# Shaping a minibinder against 5-hydroxyisourate hydrolase

Our target was 5-hydroxyisourate hydrolase from Beauveria: MATEKDPITCHVLDTTAGRPAANITVRLEGPESKGSTLPAEHLYTAVTDADGRVKRWQLAPGRPTTTSLAETLGAIQGPSQWRLTFDTESYFGADKTFFPEAVVVFRVEEGQHYHVPLLLSPFTFTTYRGS

We started from this 94-residue minibinder: VSDEILEEVLRRAFEEAGLDVDFDVDDLHYDPDEDDPNYQLYWAAFYVQSGRGRLKVTVFIIVVIDDGIARIVVFVVVSDENGNQSLLYADFTQ

Predicted complex (target, then binder):
């Protein structure tokens, strides 16, 4: 029996403070249809831990699905599009950042695991994929 | 990852960032993912004096090991006394 992480994880690093960003609220939703403004069927939330990481997601209220992220991704055939939203305003404080939210939209291939880093400061953010 | 690799990637990253820094890798914070030994984070923040005044240097070293192959990504963030910031990204595959 292993303590397993979800297939999508993220790691927030505060580039101004020079340390990982703990206690930032993150939302993950998908799959998305390109050009659609409708809410995605699945919404998950988490808060970064003391090391700035999200390893497991919780179901968010307000959407009909009750499946875990791993179950949801396992049921999707082919590629899908997902969205991470980081609550940068609550982390930095009101009027302390250019970004009320930081949003990363990315592609998920069937059977793959993803680690999404976010380097974050009040006026810039950077992400990359280290495939 | 070994101290020797960390020393080399930092030396190269600092050189590319234009920093003349004698940094001791033993001063890095090590932040392992207990649930994923193939993901490692090292980081530090410190000050250096330069011709540009006092600089705050922040380093993040992210190591991802996939099929025994390490990809090492280094971010060097330099902030001056006026709050101007630059970010260098360097990617080392081993």
């Amino acid at each position: 029996m292993a303590t397993e992480k979800d297939p999508i994880t993220c790691h927030v690093l505060d580039t101004t403070a020079g340390r990982p960003a703990a206690n930032i609220t993150v939302r993950l939703e998908g799959p998305e249809s390109k050009g659609s403004t409708l809410p995605a069927e699945h919404l998950y939330t988490a808060v970064t831990d003391a090391d700035g990481r999200v390893k497991r997601w919780q179901l968010a209220p307000g959407r009909p699905t009750t499946t875990s992220l791993a179950e949801t991704l396992g049921a999707i055939q082919g590629p899908s599009q997902w969205r991470l939203t980081f609550d940068t305003e609550s982390y930095f404080g009101a009027d302390k950042t250019f970004f009320p939210e930081a949003v990363v939209v990315f592609r998920v291939e069937e059977g793959q695991h993803y680690h999404v880093p976010l380097l974050l400061s009040p006026f810039t953010f950077t992400t990359y994929r280290g495939s | 990852v070994s101290d020797e690799i960390l020393e080399e990637v930092l030396r190269r990253a600092f050189e590319e960032a234009g920093l003349d820094v004698d940094f001791d890798v033993d001063d890095l914070h090590y932040d392992p993912d207990e649930d994923d030994p193939n993901y490692q984070l090292y980081w530090a923040a410190f000050y250096v004096q330069s011709g540009r005044g006092r600089l705050k240097v922040t380093v993040f070293i992210i190591v991802v090991i996939d099929d025994g192959i390490a990809r090492i990504v280094v971010f060097v963030v330099v902030s001056d006394e006026n709050g101007n910031q630059s970010l260098l990204y360097a990617d080392f595959t081993q």

Picture the site on the target in three parts. Leu13, Leu119 and Tyr128 offered hydrophobic surface, the stretch from Thr15 to Pro20 included several small residues, and Lys5, Arg53 and Lys55 supplied positive charge, with acidic Asp51 nearby.

Every structure and outcome here was computed rather than measured, with effects judged by comparing predicted interfaces. Each round made two swaps in the parent, the best binder so far.

## Round 1

We begin with Asp36 to Ala, in a binder loop, and Ile62 to Arg, on strand 3. Predicted affinity fell. Neither this variant nor its parent could be placed reliably on the target, so no contact explained the loss.

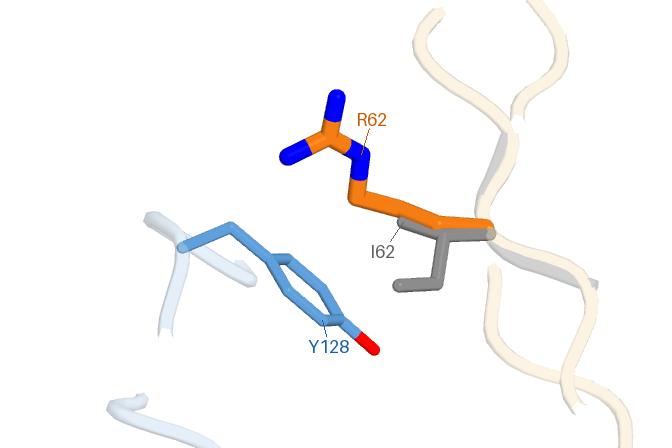
Ile62 to Arg near target Tyr128, with the old binder overlaid on the new pose, the old side chain gray, the new one orange and the target blue. Dashes in these pictures mark polar contacts in a single prediction; only those that persist from model to model count as bonds in the text.

## Round 2

Asp36 to Asn, paired with Tyr89 to Arg on strand 5, was predicted to be tolerated. Asparagine kept the loop residue's shape without its charge, while arginine replaced an aromatic ring. The pose remained uncertain, and the parent stayed.

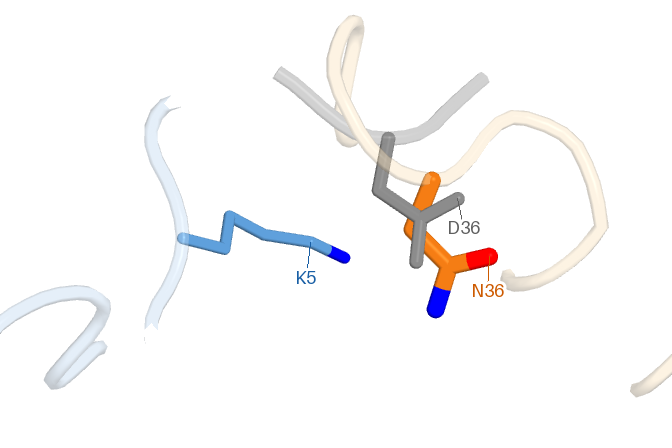
Asp36 to Asn beside target Lys5.

## Round 3

With Trp43 to Gln on strand 2 and Phe60 to Asp on strand 3, computed binding went down. Trading two aromatic rings for polar groups may have removed useful packing surface, though there was no trustworthy pose to confirm it.

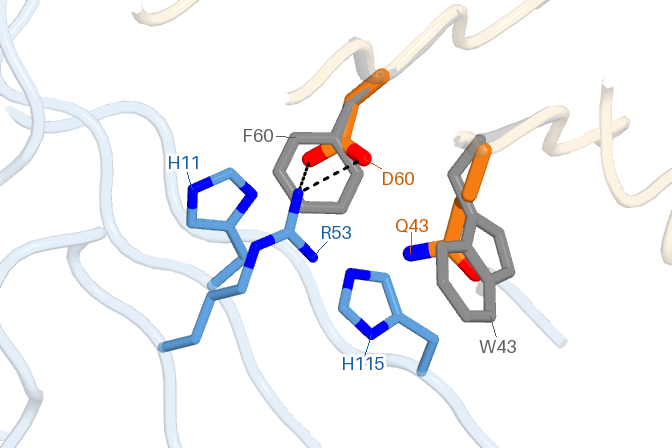
Phe60 to Asp and Trp43 to Gln, old binder overlaid, with target His11, Arg53 and His115.

## Round 4

Next, Phe60 to Asp came with Gln85 to Ala on strand 5. This variant was predicted to bind more weakly. Its contacts were unresolved, but two losses sharing Asp60 cast suspicion on a charge at that binder position.

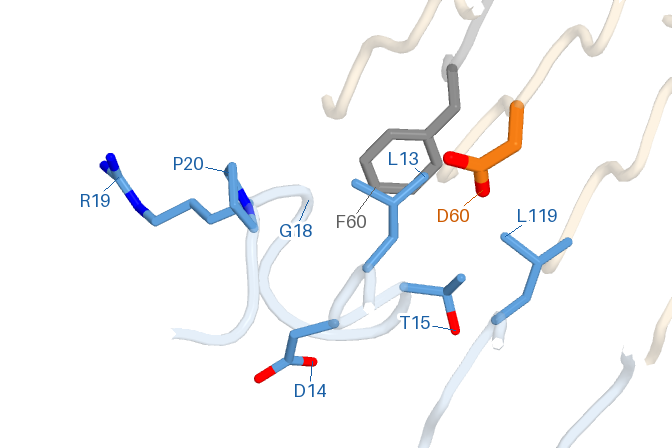
Phe60 to Asp among target Leu13, Thr15, Gly18 and Leu119.

## Round 5

Asp31 to Tyr on strand 1, together with Gln85 to Asn, decreased predicted affinity. A small acid became a bulky ring and an amide grew shorter. Without a settled pose, neither swap could be blamed.

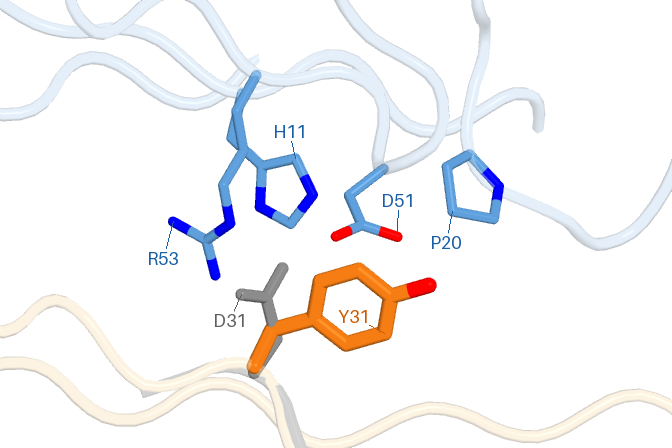
Asp31 to Tyr, old binder overlaid, near target Asp51 and Arg53.

## Round 6

The loop swap Glu34 to Leu, with Ala45 to Arg on strand 2, was predicted to be damaging. Both made the binder less negative, which might suit the target's basic patch poorly, but no dependable contacts backed that idea.

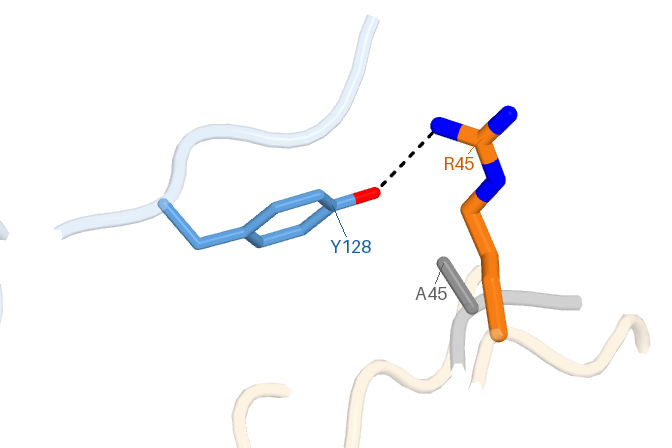
Ala45 to Arg, old binder overlaid, with target Tyr128.

## Round 7

Asp35 to Thr in the loop and Gln85 to Tyr left computed binding about level. Losing a charge and adding a ring did not settle the binder's position, and neither swap was kept.

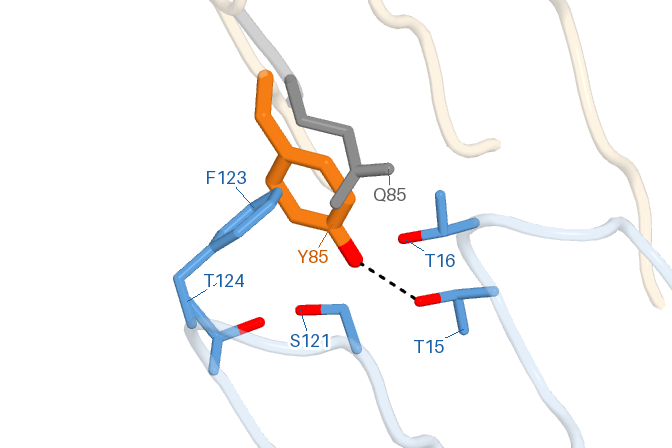
Gln85 to Tyr near target Thr15, Thr16 and Phe123.

## Round 8

After Asp36 to Gly and, on strand 3, Lys56 to Gly, predicted affinity fell. Glycine loosens a backbone and generally suits strands poorly, although the pose was too uncertain to tell whether that mattered.

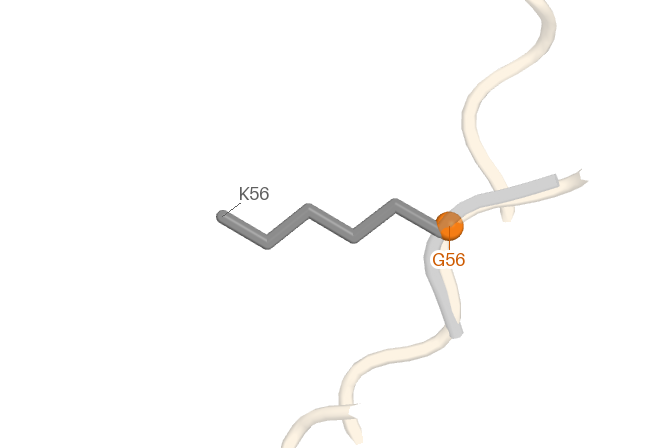
Lys56 to Gly, old binder overlaid, with no target residue close enough to draw.

## Round 9

A variant carrying Lys56 to Leu and, on strand 4, Phe75 to Val was predicted to bind more weakly. It gave up an amine and a broad aromatic face. No reliable contacts distinguished their effects.

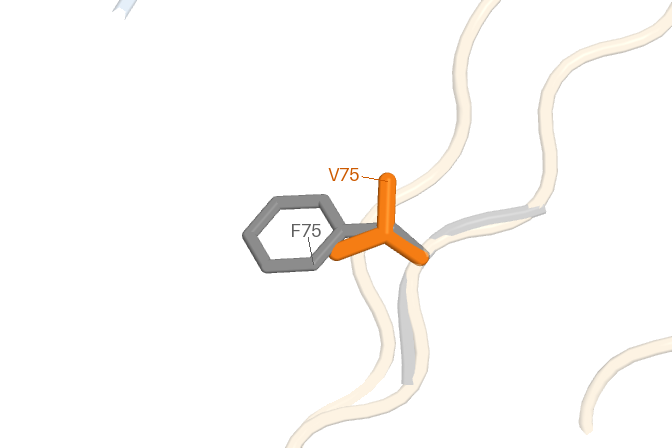
Phe75 to Val, old binder overlaid, with no target residue in drawing range.

## Round 10

Asp33 to Pro in the loop and Phe60 to Tyr sent computed binding down. Proline restricts the backbone, and tyrosine's hydroxyl is costly to bury without a partner. With the pose unresolved, both explanations remained guesses.

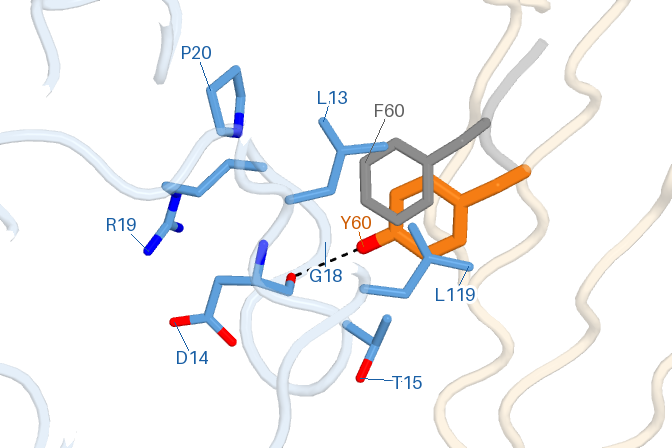
Phe60 to Tyr among target Leu13, Gly18, Arg19 and Leu119.

## Round 11

Arg71 to Asn on strand 4 and Gln85 to Ser were predicted to be tolerated. Both side chains became shorter while staying polar. No clear interface emerged, and the starting design remained the parent.

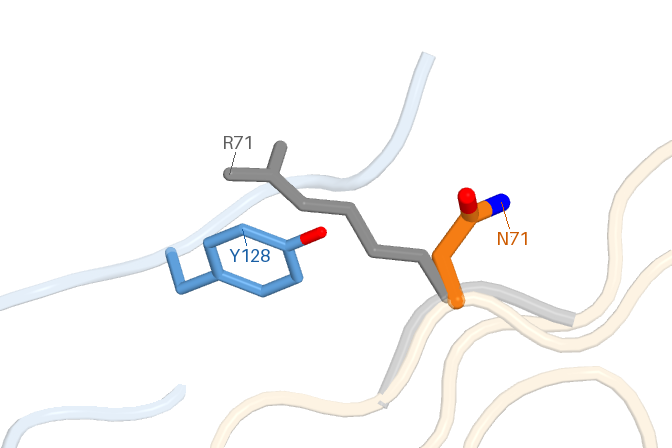
Arg71 to Asn, old binder overlaid, beside target Tyr128.

## Round 12

Two loop swaps, Asp33 to Glu and Asp35 to Trp, left predicted affinity essentially unchanged. A longer acid and a large ring gave the binder no definite placement, and both were set aside.

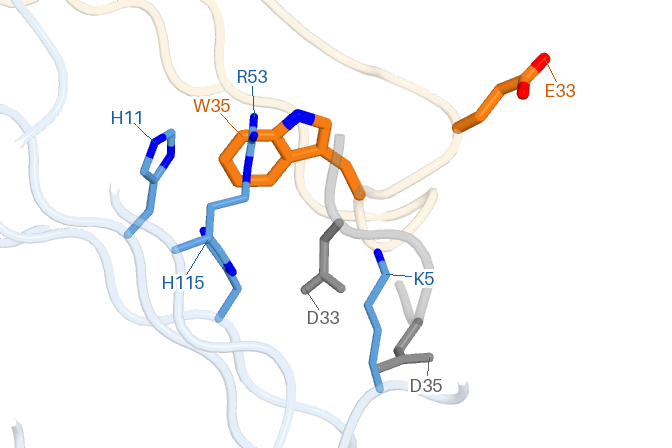
Asp35 to Trp and Asp33 to Glu, old binder overlaid, with target Lys5, His11, Arg53 and His115.

## Round 13

With Ala45 to Leu and Lys56 to Asn, computed binding held roughly steady. Unlike its parent, this variant had contacts we could read: binder Leu45 just grazed target Ala17, and binder Asn56 found no lasting partner. So little contact fitted the lack of gain, and the parent stayed.

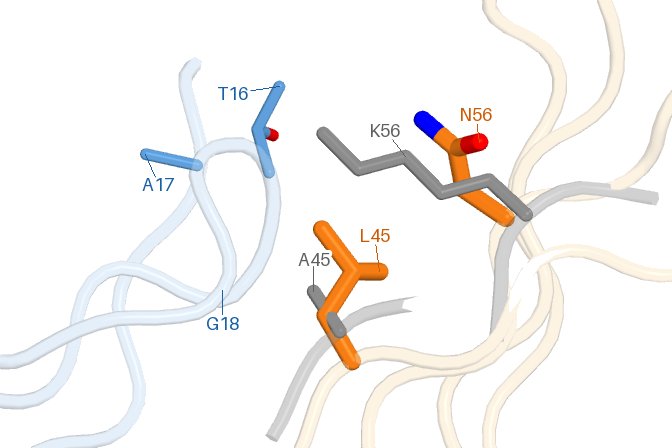
Lys56 to Asn and Ala45 to Leu near target Thr16, Ala17 and Gly18.

## Round 14

Asp31 to Thr on strand 1 came with Thr58 to Val on strand 3. Predicted affinity rose sharply, and this became the parent.

Where the old parent had no dependable pose, binder Thr31 now rested against target Asp51, and binder Val58 against target Gly18. Threonine plausibly removed a repulsion between two acids. Valine has nearly threonine's shape, with a methyl replacing the hydroxyl, and may have lain more comfortably over the backbone that glycine leaves exposed. Neither swap was tested alone, so the credit belonged to the pair.

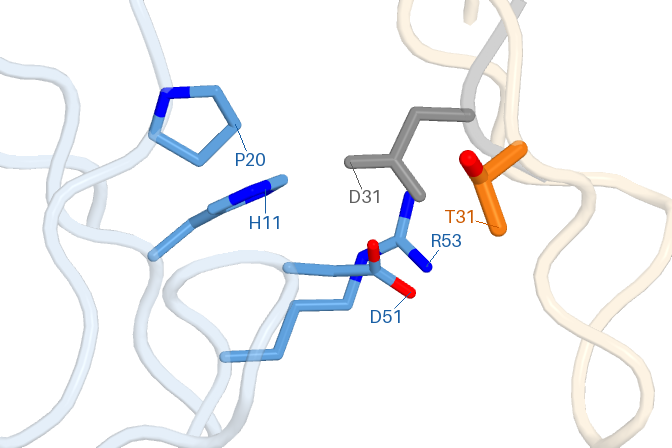
Asp31 to Thr with target His11, Pro20, Asp51 and Arg53.

## Round 15

Trp43 to Tyr, with Val64 to Asp on strand 3, was predicted to be advantageous, and both were carried forward.

Binder Trp43 had covered target Gly18, Arg19 and Pro20, whereas the smaller tyrosine reached only the last two. Binder Val64 had merely brushed target Gly130, while Asp64 settled against Ser131, the target's last residue. A polar side chain may have suited that chain end better, but its contribution was not isolated.

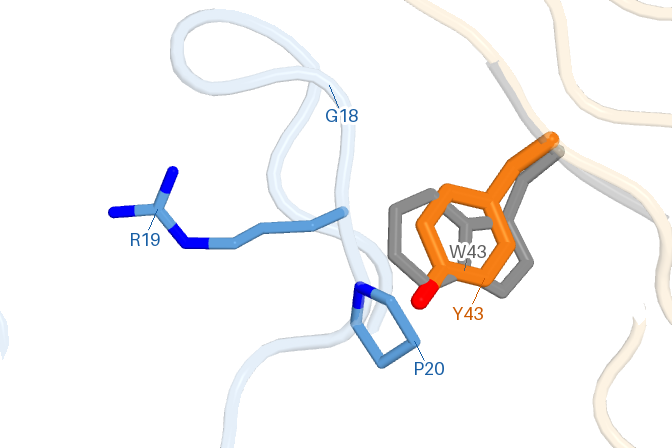
Trp43 to Tyr beside target Gly18, Arg19 and Pro20.

## Round 16

On strand 1, His29 to Gly and Thr31 to Asp made predicted affinity fall steeply. The parent was retained.

Binder position 29 had no consistent target contact before or after. Binder Asp31 kept threonine's packing against target Asp51 and its backbone hydrogen bond to target Arg53, and even added a salt bridge to that arginine. But it also brought negative charge close to Asp51. Repulsion may have outweighed the bridge, in keeping with round 14, although glycine could also have weakened the strand.

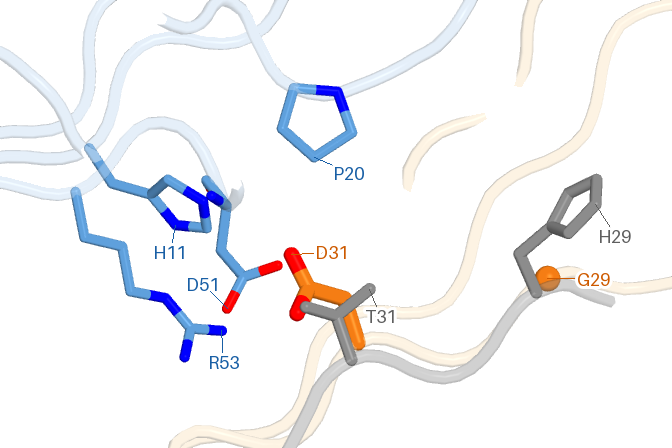
Thr31 to Asp and His29 to Gly, with target Asp51 and Arg53.

## Round 17

With Val58 to Asp and Phe75 to Tyr, the binder was predicted to bind far more weakly, and neither swap was kept.

Binder Val58 had touched target Thr15 and Gly18, but aspartate kept only Gly18. Binder Tyr75 retained phenylalanine's contacts with target Leu119 and Tyr128 and added Leu13. Both swaps put polar groups where nonpolar ones had packed, probably at a cost in shedding water.

Elsewhere, binder Thr31 and Asp33 lost contacts with target Arg53, and binder Asp35 lost its salt bridge to target Lys55. Binder Asp36 gained a bridge to Arg53, and binder Leu87 met target Leu119 and Thr126, evidently without compensating.

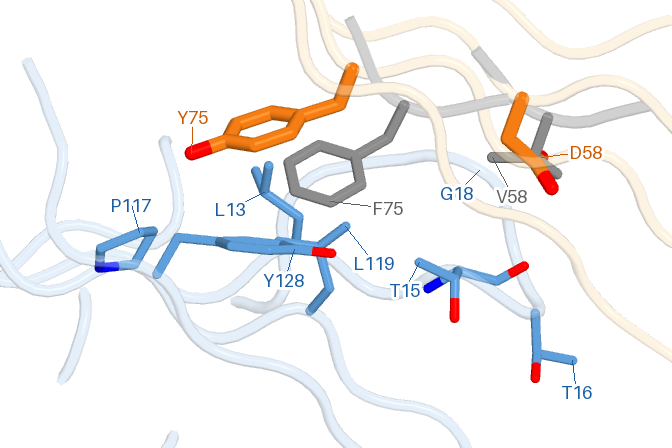
Phe75 to Tyr and Val58 to Asp among target Leu13, Thr15, Gly18, Leu119 and Tyr128.

## Round 18

Tyr39 to Asp and Tyr43 to Trp, both on strand 2, increased predicted affinity and were kept.

Binder Tyr39 had hydrogen-bonded to target His11 and His115 and lain against both of them and Arg53. Aspartate exchanged those contacts for salt bridges with target Lys5 and Arg53, while the restored binder Trp43 regained target Gly18. Arg53 also gained a backbone hydrogen bond from binder Pro32 and lost its bridge to binder Asp33. Better charge matching, the broader ring, or both could explain the gain.

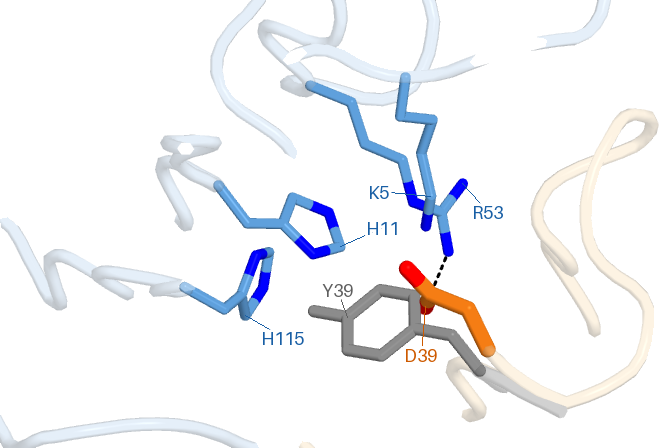
Tyr39 to Asp among target Lys5, His11, Arg53 and His115.

## What this target wanted

The best design overall came from round 18: VSDEILEEVLRRAFEEAGLDVDFDVDDLHYTPDEDDPNDQLYWAAFYVQSGRGRLKVVVFIIVDIDDGIARIVVFVVVSDENGNQSLLYADFTQ

It differed from the start at Thr31, Asp39, Val58 and Asp64, and was predicted to bind far more tightly, through a confidently modelled interface.

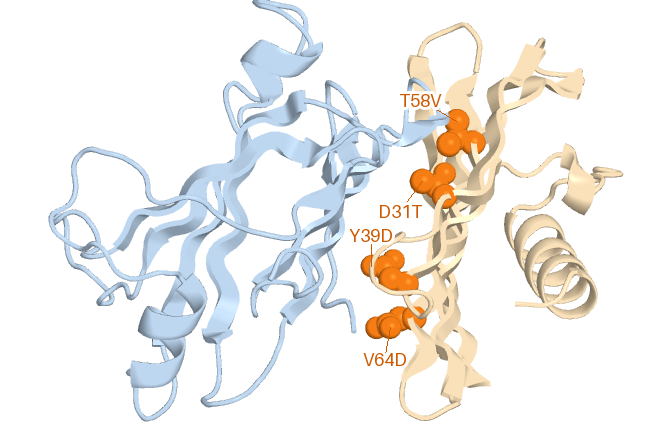
The final complex, with the target pale blue, the binder pale orange and side chains that differ from the start as orange spheres.

The predictions favored a hydrophobic sheet face. Binder Leu41, Phe60, Ile62, Val73, Phe75 and Tyr89 together covered target Leu13, Leu119 and Tyr128, while binder Trp43, Val58 and Val77 lay along the target's Thr15 to Pro20 stretch. Among the polar contacts, binder Lys56 and Arg71 hydrogen-bonded to the backbones of target Thr16 and Arg129, and binder Asp64 met target Ser131.

They also favored carefully placed charge: aspartates at binder positions 33, 35, 36 and 39 facing target Lys5, Arg53 and Lys55, but a small neutral threonine at binder position 31, beside target Asp51.

Because swaps came in pairs, the warnings remain inferences. In the binder, the predictions favored avoiding an acid at position 31, charges or hydroxyls at 58, 60 and 75, and glycine at strand positions 29 and 56.